# Editing a minibinder against a bacterial DNA-deoxyinosine glycosylase

The target is a bacterial DNA-deoxyinosine glycosylase: MPPISTPAAKVLILGSIPGQKSLEEQCYYAHPRNGFWPIMAQLLGGNPREYREMVTVMQTNRVGIWDVIKSCERSGSLDSAIDNNSIKVNNFDKFFRDHPFLKAVFFNGRKAEQEYFRFVEQTIFQKVEKLHYQRLPSTSPAMATMGLAEKVEHWRIILKFL

The starting minibinder is: MEIAVDAPLDEPSKRARIVLVRTDDGEFEGYLEVFEKDGELMARLFISSEFEPIRQHIFPASDIRLL

Predicted starting complex, target first:
Amino acid sequence: MPPISTPAAKVLILGSIPGQKSLEEQCYYAHPRNGFWPIMAQLLGGNPREYREMVTVMQTNRVGIWDVIKSCERSGSLDSAIDNNSIKVNNFDKFFRDHPFLKAVFFNGRKAEQEYFRFVEQTIFQKVEKLHYQRLPSTSPAMATMGLAEKVEHWRIILKFL
Amino acid sequence: MEIAVDAPLDEPSKRARIVLVRTDDGEFEGYLEVFEKDGELMARLFISSEFEPIRQHIFPASDIRLL
């Protein structure tokens, strides 16, 4: 999926790969139980049920959204058995050149963080040595051990880079 | 800090490898790459801590010991 961003972005939020619902609707974090938009609305304003409004809110606040993985192959089902040899990551070299004001990259969960550092070419890290990196608790409904209010407090850190 | 690696670090890396990093505060997942700077092999280590800033360390690759 193409990123949600403008060249003015200061913060980039990375997921691992679009969920099935997000691919079908061509909307980031489209699953109705995903906490991402409620959290962003609480931090930045807007109506979390209005996707196009929230895209404008993100762009106006200089927050970009993307995923680490561009494409991959899955064996037989929609389970977590992704073929690591088939993983193709997004072009972060071009992205960072196109977003010169970027100060921080936040990972929406552990998987996004691991995939970024495992599969993004290491020469990029030489070009962007001053970026702040930090994993935040996943907004996926599968992470039920942390309530929304507690997730908001972790996610509040992004405001320090805007 | 001690870094556990399972292969030689004698040339620049294309991609980082996941390593175990042991510190006084515990064991953490790390992402380790090797790059060349001014004819010297350098290591870049990112240390992942749950919901805390990822720390970056850069040092000569010769400082890393194989396990």
């Amino acid at each position: 999926m193409p990123p949600i961003s403008t060249p003015a972005a200061k913060v980039l939020i990375l997921g691992s790969i679009p969920g099935q619902k997000s691919l079908e609707e061509q909307c980031y974090y489209a699953h109705p139980r995903n906490g991402f938009w409620p959290i962003m609305a609480q931090l930045l304003g807007g109506n979390p049920r209005e996707y196009r409004e929230m895209v404008t809110v993100m762009q106006t606040n200089r927050v970009g959204i993307w995923d680490v993985i561009k494409s991959c192959e899955r064996s037989g089902s929609l389970d977590s058995a992704i073929d690591n040899n088939s993983i193709k990551v997004n072009n972060f070299d071009k992205f960072f050149r196109d977003h010169p004001f970027l100060k921080a990259v936040f990972f929406n969960g552990r998987k996004a963080e691991q995939e970024y550092f495992r599969f993004v070419e290491q020469t990029i890290f030489q070009k962007v040595e001053k970026l702040h990196y930090q994993r935040l608790p996943s907004t996926s409904p599968a992470m039920a051990t942390m309530g929304l209010a507690e997730k908001v407090e972790h996610w509040r850190i992004i405001l320090k880079f805007l | 800090m001690e870094i556990a690696v399972d292969a030689p670090l004698d040339e620049p890396s294309k991609r980082a490898r996941i390593v175990l990093v042991r510190t006084d505060d515990g064991e953490f997942e790390g992402y380790l790459e090797v790059f060349e700077k001014d004819g010297e092999l350098m290591a870049r280590l990112f240390i992942s801590s749950e919901f805390e800033p990822i720390r970056q360390h850069i040092f000569p690759a010769s400082d890393i010991r194989l396990l």

All structures and binding effects here are computed, and only experiments could confirm them.

## The face opposite target R110 to Q122

What happens to binding with R to M at position 15, E to F at position 29 and S to D at position 48? Predicted binding falls sharply, so the starting design remains the incumbent, the best so far. In that design, binder R15 rests against target F119, binder E29 pairs with target R110 and hydrogen-bonds to Q114, and binder S48 hydrogen-bonds to target E113. The variant cannot be placed reliably. Removing a salt bridge and setting an acid beside target E113 could both hurt, but no single edit can be blamed.

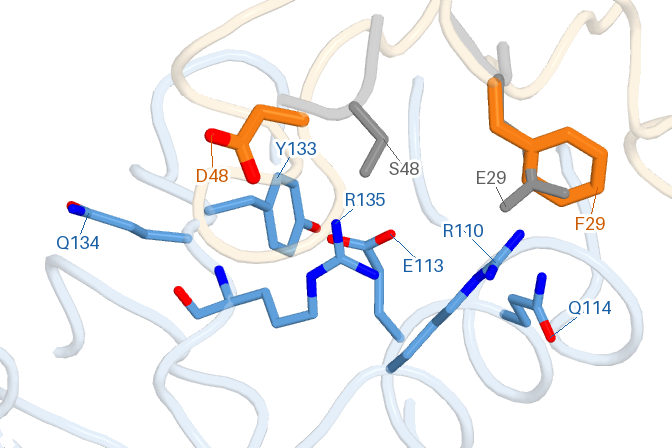
E to F at position 29 and S to D at position 48, overlaid on the earlier pose near target R110, E113 and Q114, with old side chains gray, new ones orange and target residues blue. The close-ups each come from a single predicted structure, whose polar contacts are dashed; only those that persist from model to model count as bonds in the text.

What's the likely effect of E to R at position 33? A predicted gain, and this variant becomes the incumbent. Both side chains reach from the second strand to target Q122, but arginine also hydrogen-bonds to the backbone of target F117, R118 and V120. It can donate to backbone carbonyls as glutamate cannot, which may help. Binder A16 also gains a backbone bond with target R118, and binder F35 meets target Q122.

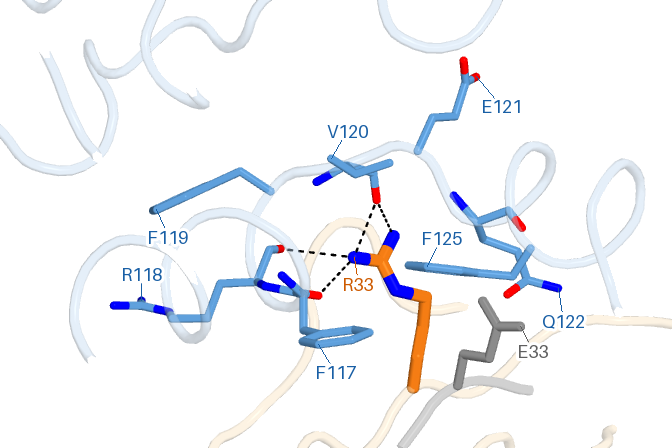
E to R at position 33, with target F117, R118, V120 and Q122.

## The binder's outer loops

Consider K to E at position 14. Does it raise, lower or preserve binding? The prediction is that it preserves it, and the incumbent stays. Neither version of this loop residue holds a lasting contact with the target, which probably explains why reversing the charge matters so little.

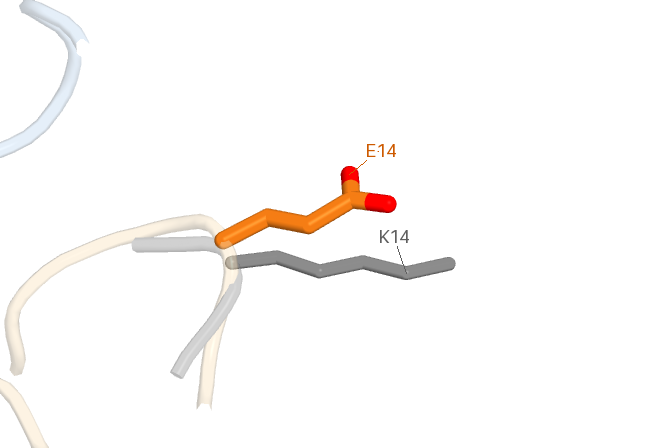
K to E at position 14, with no target residue close enough to draw.

What happens with D to S at position 63? Computed binding stays put, and the edit is not kept. This loop position makes no stable contact as either an acid or a small neutral residue.

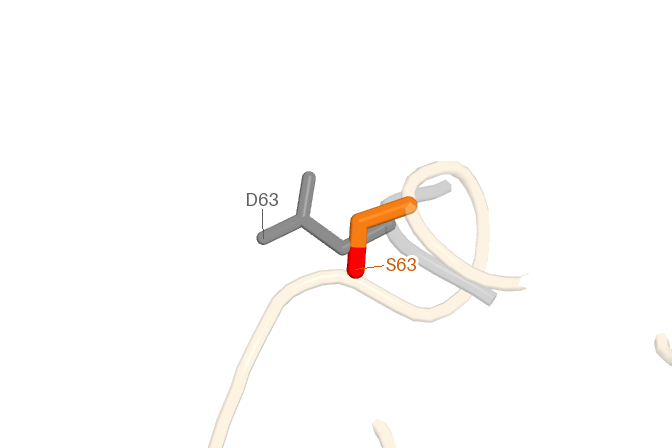
D to S at position 63, with no target residue nearby.

## Across the sheet and its loops

What's the likely effect of Y to W at position 31? A predicted loss, so tyrosine stays. On the second strand, binder Y31 lies against target E113, Q114 and F117 and hydrogen-bonds to E113. Tryptophan keeps Q114 and F117 but loses E113 altogether. Binder I18 also leaves target R118, and binder E29 loses its bond to target Q114. New contacts with target E129 do not compensate, suggesting that tyrosine's size and hydroxyl suit this spot.

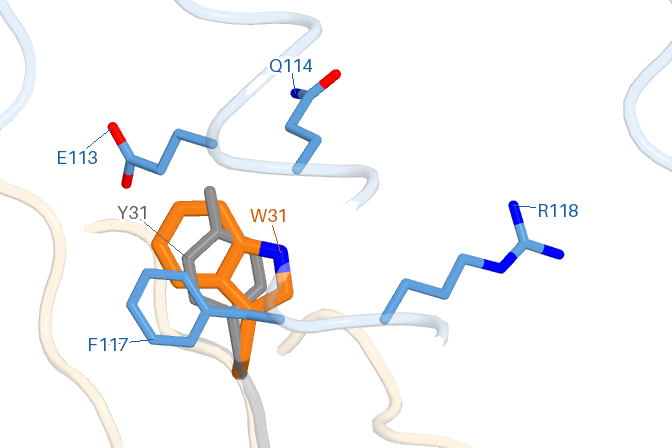
Y to W at position 31, with target E113, Q114, F117 and R118.

Does F to G at position 59 raise, lower or preserve binding? It raises modelled binding, giving a new incumbent. Neither residue at this fourth-strand position engages the target consistently, so the effect looks indirect. Target E121 gains a salt bridge with binder R44 and contact with binder F46, while binder A16 and R33 give up bonds to the target backbone. The contacts do not explain why glycine brings this about.

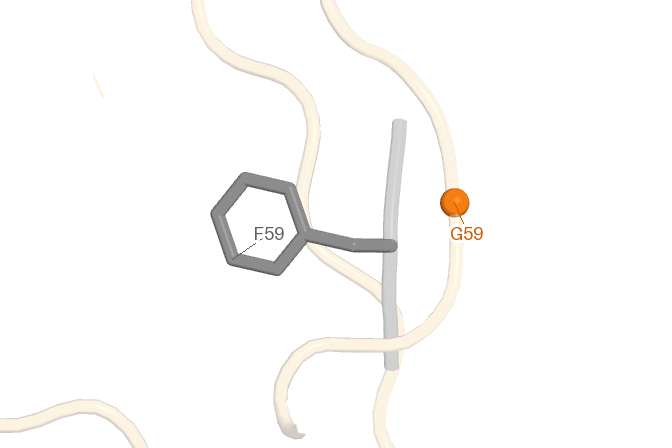
F to G at position 59, with no target residue within drawing range.

What happens with Y to F at position 31, R to K at position 33 and P to N at position 53? Predicted binding drops steeply, and the incumbent holds. Binder F31 retains the ring's packing but has no hydroxyl for target E113. Binder K33 still meets target Q122, while loop residue N53 gains a hydrogen bond to target H132 and loses contact with Q134. Binder R44 and F46 also move from target E121 to F125. The lost polar contacts may matter, though the edits cannot be separated.

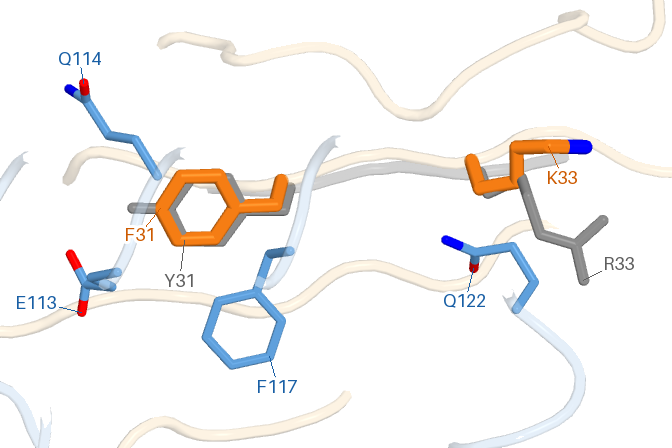
Y to F at position 31 and R to K at position 33, with target E113, Q114, F117 and Q122.

What's the likely effect of K to E at position 14, now that the binder carries G59? No real change is predicted, and lysine stays. Either side chain only grazes target Q122, apparently too lightly for its charge to count.

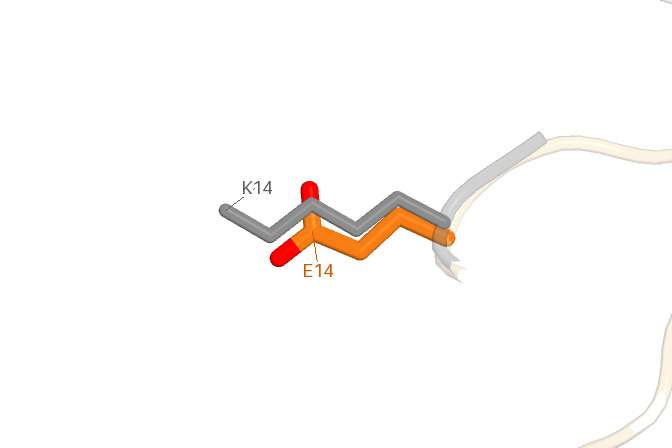
K to E at position 14, with no target residue near enough to show.

Consider Q to K at position 56. Which way does binding go? It holds level in the prediction, so the incumbent stands. On the fourth strand, binder Q56 hydrogen-bonds to the backbone of target L131, whereas lysine only brushes target E129. That bond seems dispensable here.

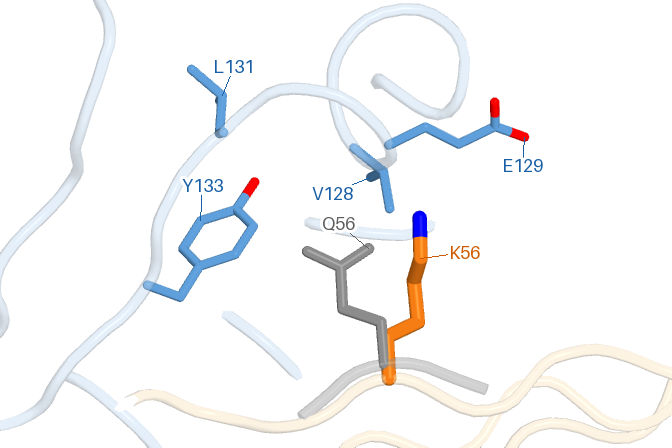
Q to K at position 56, with target V128, E129, L131 and Y133.

What happens with E to K at position 11, F to Y at position 46 and Q to K at position 56? Computed binding stays about the same, and none is carried forward. Binder position 11, in a loop, has no regular partner either way. On the third strand, binder Y46 keeps the packing against target F117, E121 and Y133 and adds a hydrogen bond to E121. Binder K56 bonds to the backbone of target E129 in place of L131. An added hydrogen bond evidently does not guarantee a gain.

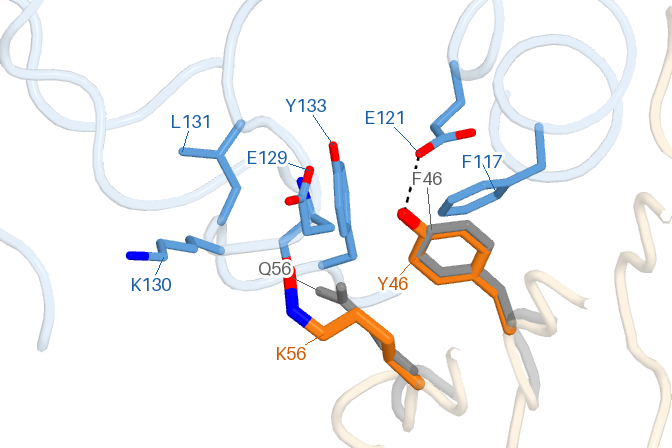
F to Y at position 46 and Q to K at position 56, with target F117, E121, E129, L131 and Y133.

What's the likely effect of E to Q at position 29, S to Y at position 48 and E to A at position 50? A loss is predicted, and the variant is dropped. Binder Q29 hydrogen-bonds to target R110 and Q114 but lacks the charge for a salt bridge. Binder Y48 leans on target E113 and R135 without serine's hydrogen bond to E113, and binder A50 loses a faint contact with target R135. The extra packing may be a poor trade for those polar interactions.

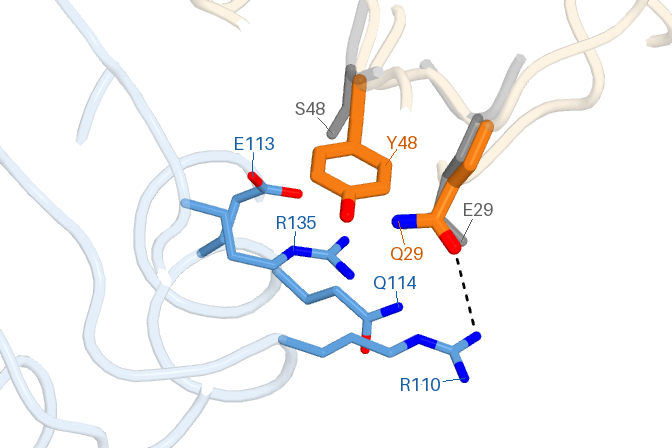
E to Q at position 29 and S to Y at position 48, with target R110, E113, Q114 and R135.

Does L to V at position 66 raise, lower or preserve binding? It preserves modelled binding, and leucine remains. Neither hydrophobic residue, near the binder's C terminus, settles against the target.

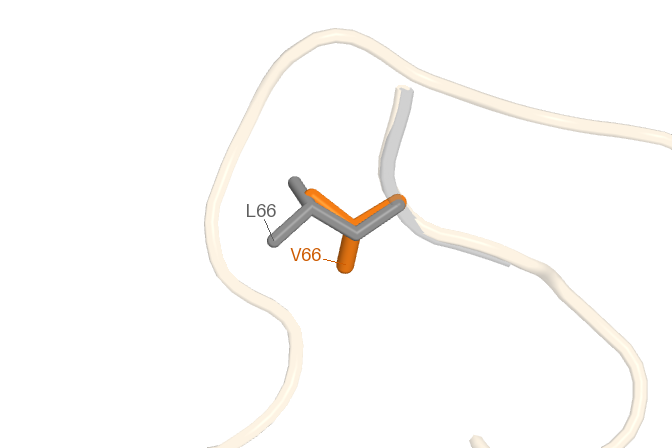
L to V at position 66, with no target residue in range.

## The patch around target E121 and F125

What happens with E to K at position 2, R to A at position 44 and F to Y at position 46? Predicted binding increases, and all three edits enter the incumbent. Binder position 2 makes no lasting contact. On the third strand, A44 gives up arginine's salt bridge to target E121, but binder R33 takes over that pairing, and binder Y46 hydrogen-bonds to the same glutamate while losing target Y133. Binder F35 now reaches target F125.

Trimming position 44 may let its neighbours settle around target E121. Since binder Y46 also appears in an earlier variant with no gain, the credit stays with the combination.

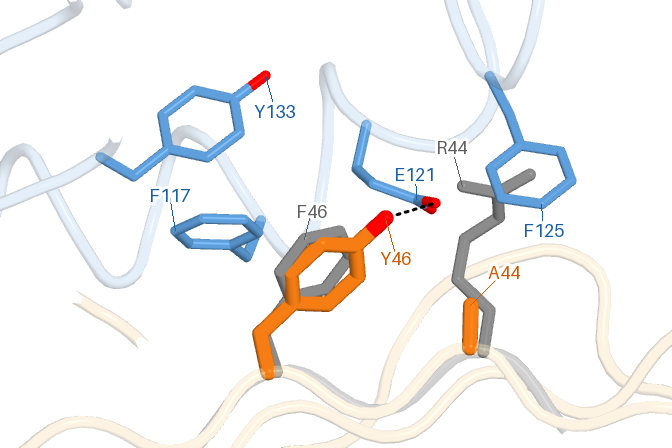
F to Y at position 46 and R to A at position 44, with target F117, E121, F125 and Y133.

What's the likely effect of I to F at position 58? No real change is expected, so isoleucine stays. Both residues sit against target F125 from the fourth strand, and an aromatic ring seems to offer no advantage. Binder S48 loses a hydrogen bond to target R135 without an evident net cost.

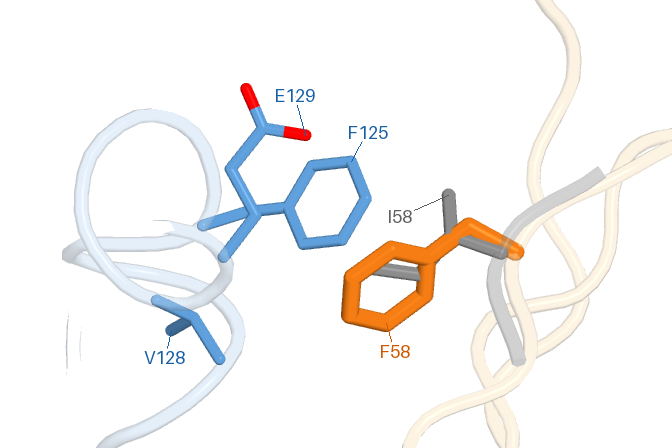
I to F at position 58, with target F125, V128 and E129.

Consider A to F at position 44, Y to H at position 46 and Q to T at position 56. Which way does binding go? Far down in the prediction, leaving the incumbent in place. Binder F44 presses against target F117 and F125, and binder H46 bonds to target E113 instead of E121. The shorter T56 loses glutamine's contacts with target K130, L131 and Y133. The binder shifts, and its R33 no longer pairs with target E121. Bulk at position 44 might drive the movement, but that edit is never tested alone.

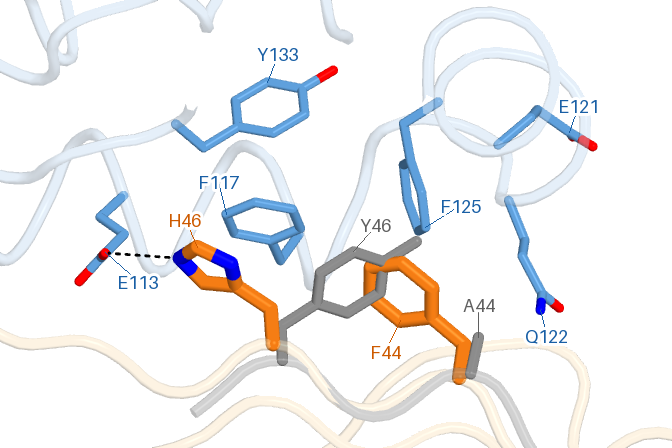
Y to H at position 46 and A to F at position 44, with target E113, F117, E121, F125 and Y133.

## The second strand and the target's charges

What happens with E to M at position 29, Y to W at position 31 and R to E at position 33? Computed binding decreases greatly, and the edits are discarded. The new side chains still touch the target, but the salt bridges to target R110 and E121 are gone, as are these positions' hydrogen bonds to target E113 and Q114. The pose moves, and binder R15 and I18 lose their packing. Contact alone appears unable to replace matched charges and hydrogen bonds.

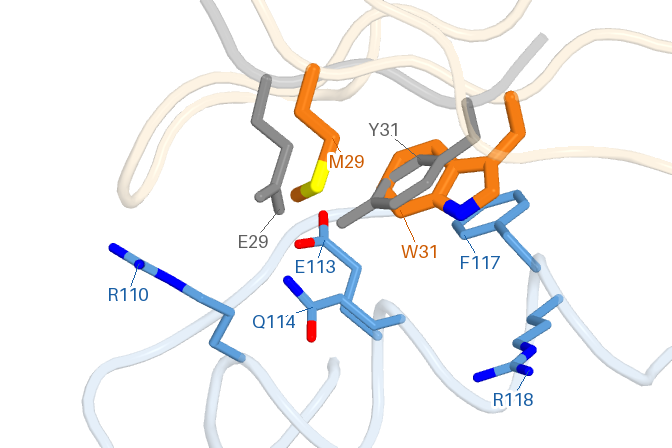
Y to W at position 31 and E to M at position 29, with target R110, E113, Q114 and F117.

What's the likely effect of E to K at position 29? A predicted loss, so glutamate is retained. Binder E29 sits near a like charge, target E113, yet pairs with target R110 and bonds to Q114. Lysine loses both interactions and brings its own positive charge close to R110. Binder Y46 also loses its bond to target E121. Complementing R110 seems to matter more than avoiding E113, consistent with the phenylalanine, glutamine and methionine variants.

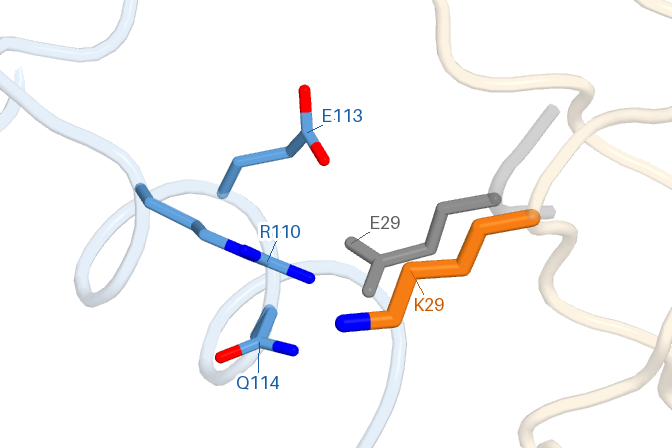
E to K at position 29, with target R110, E113 and Q114.

## Around target Y133 and F117

Does I to P at position 54 raise, lower or preserve binding? It lowers predicted binding severely, and the incumbent stays. In its loop, binder I54 nestles against target E113, F117 and Y133 and shares a backbone hydrogen bond with Y133. Proline touches only target Y133 and Q134, and the bond disappears. The binder shifts, separating its R33 and Y46 from target E121. Proline's missing amide hydrogen, rigid backbone and shorter reach could all contribute.

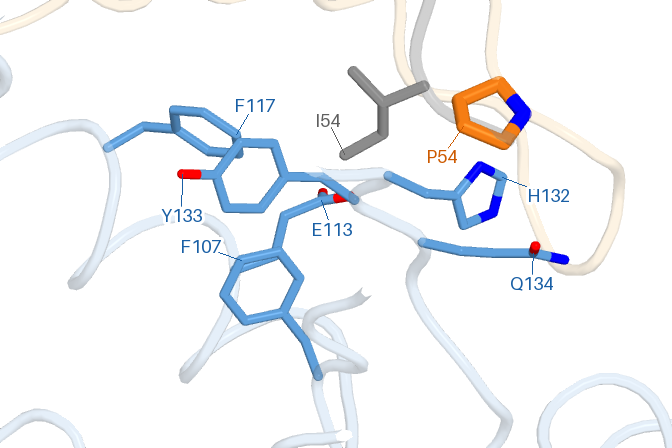
I to P at position 54, with target E113, F117, Y133 and Q134.

What happens with R to L at position 33, Y to K at position 46 and Q to L at position 56? Modelled binding decreases, and the variant is set aside. Binder L33 lies against target Q122, F125 and Q126, and binder K46 against target F117 and F125, but neither bonds to target E121. Binder L56 loses glutamine's bond to target L131 and only skims K127 and V128. Leaving target E121 without these partners is a plausible cause.

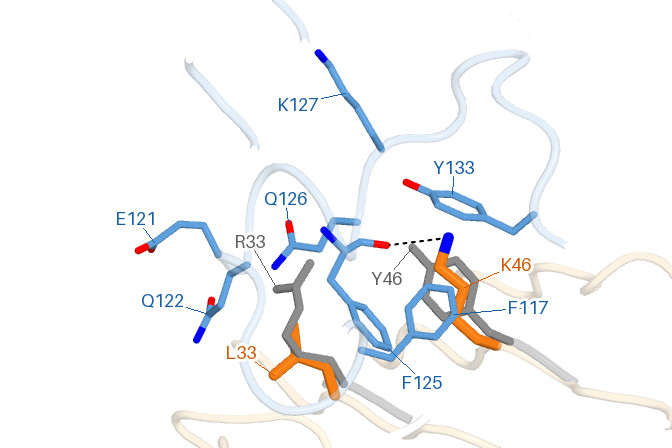
Y to K at position 46 and R to L at position 33, with target F117, E121, Q122, F125 and Q126.

## The whole interface

The best design carries E to K at position 2, E to R at position 33, R to A at position 44, F to Y at position 46 and F to G at position 59. Its interface is modelled with confidence, and it is predicted to bind far better than the start.

Its sequence is: MKIAVDAPLDEPSKRARIVLVRTDDGEFEGYLRVFEKDGELMAALYISSEFEPIRQHIGPASDIRLL

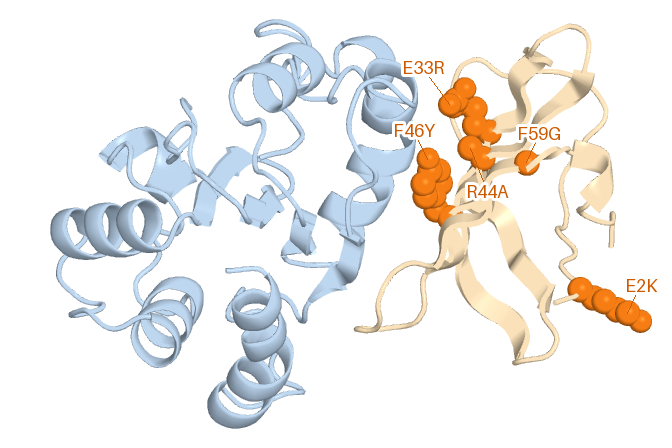
The final complex, with the target pale blue, the binder pale orange and side chains that differ from the start as orange spheres.

The predictions favor hydrophobic packing around target F117, supplied by binder Y31, Y46 and I54, with matched polar groups alongside. They favor an acid at binder position 29 for target R110, hydroxyls at positions 31 and 48 for target E113, and arginine at 33 with tyrosine at 46 for target E121, accompanied by a small residue at 44. Binder F51 and I54 hold target Q134 and Y133 through backbone hydrogen bonds, while binder F35 and I58 cover target F125. Glycine is favored at position 59, for unclear reasons.

The same predictions argue against proline at position 54, a positive charge at 29, tryptophan at 31, and combinations that exchange salt bridges and hydrogen bonds for packing alone. The edits tried at loop positions 14, 63 and 66 make little predicted difference.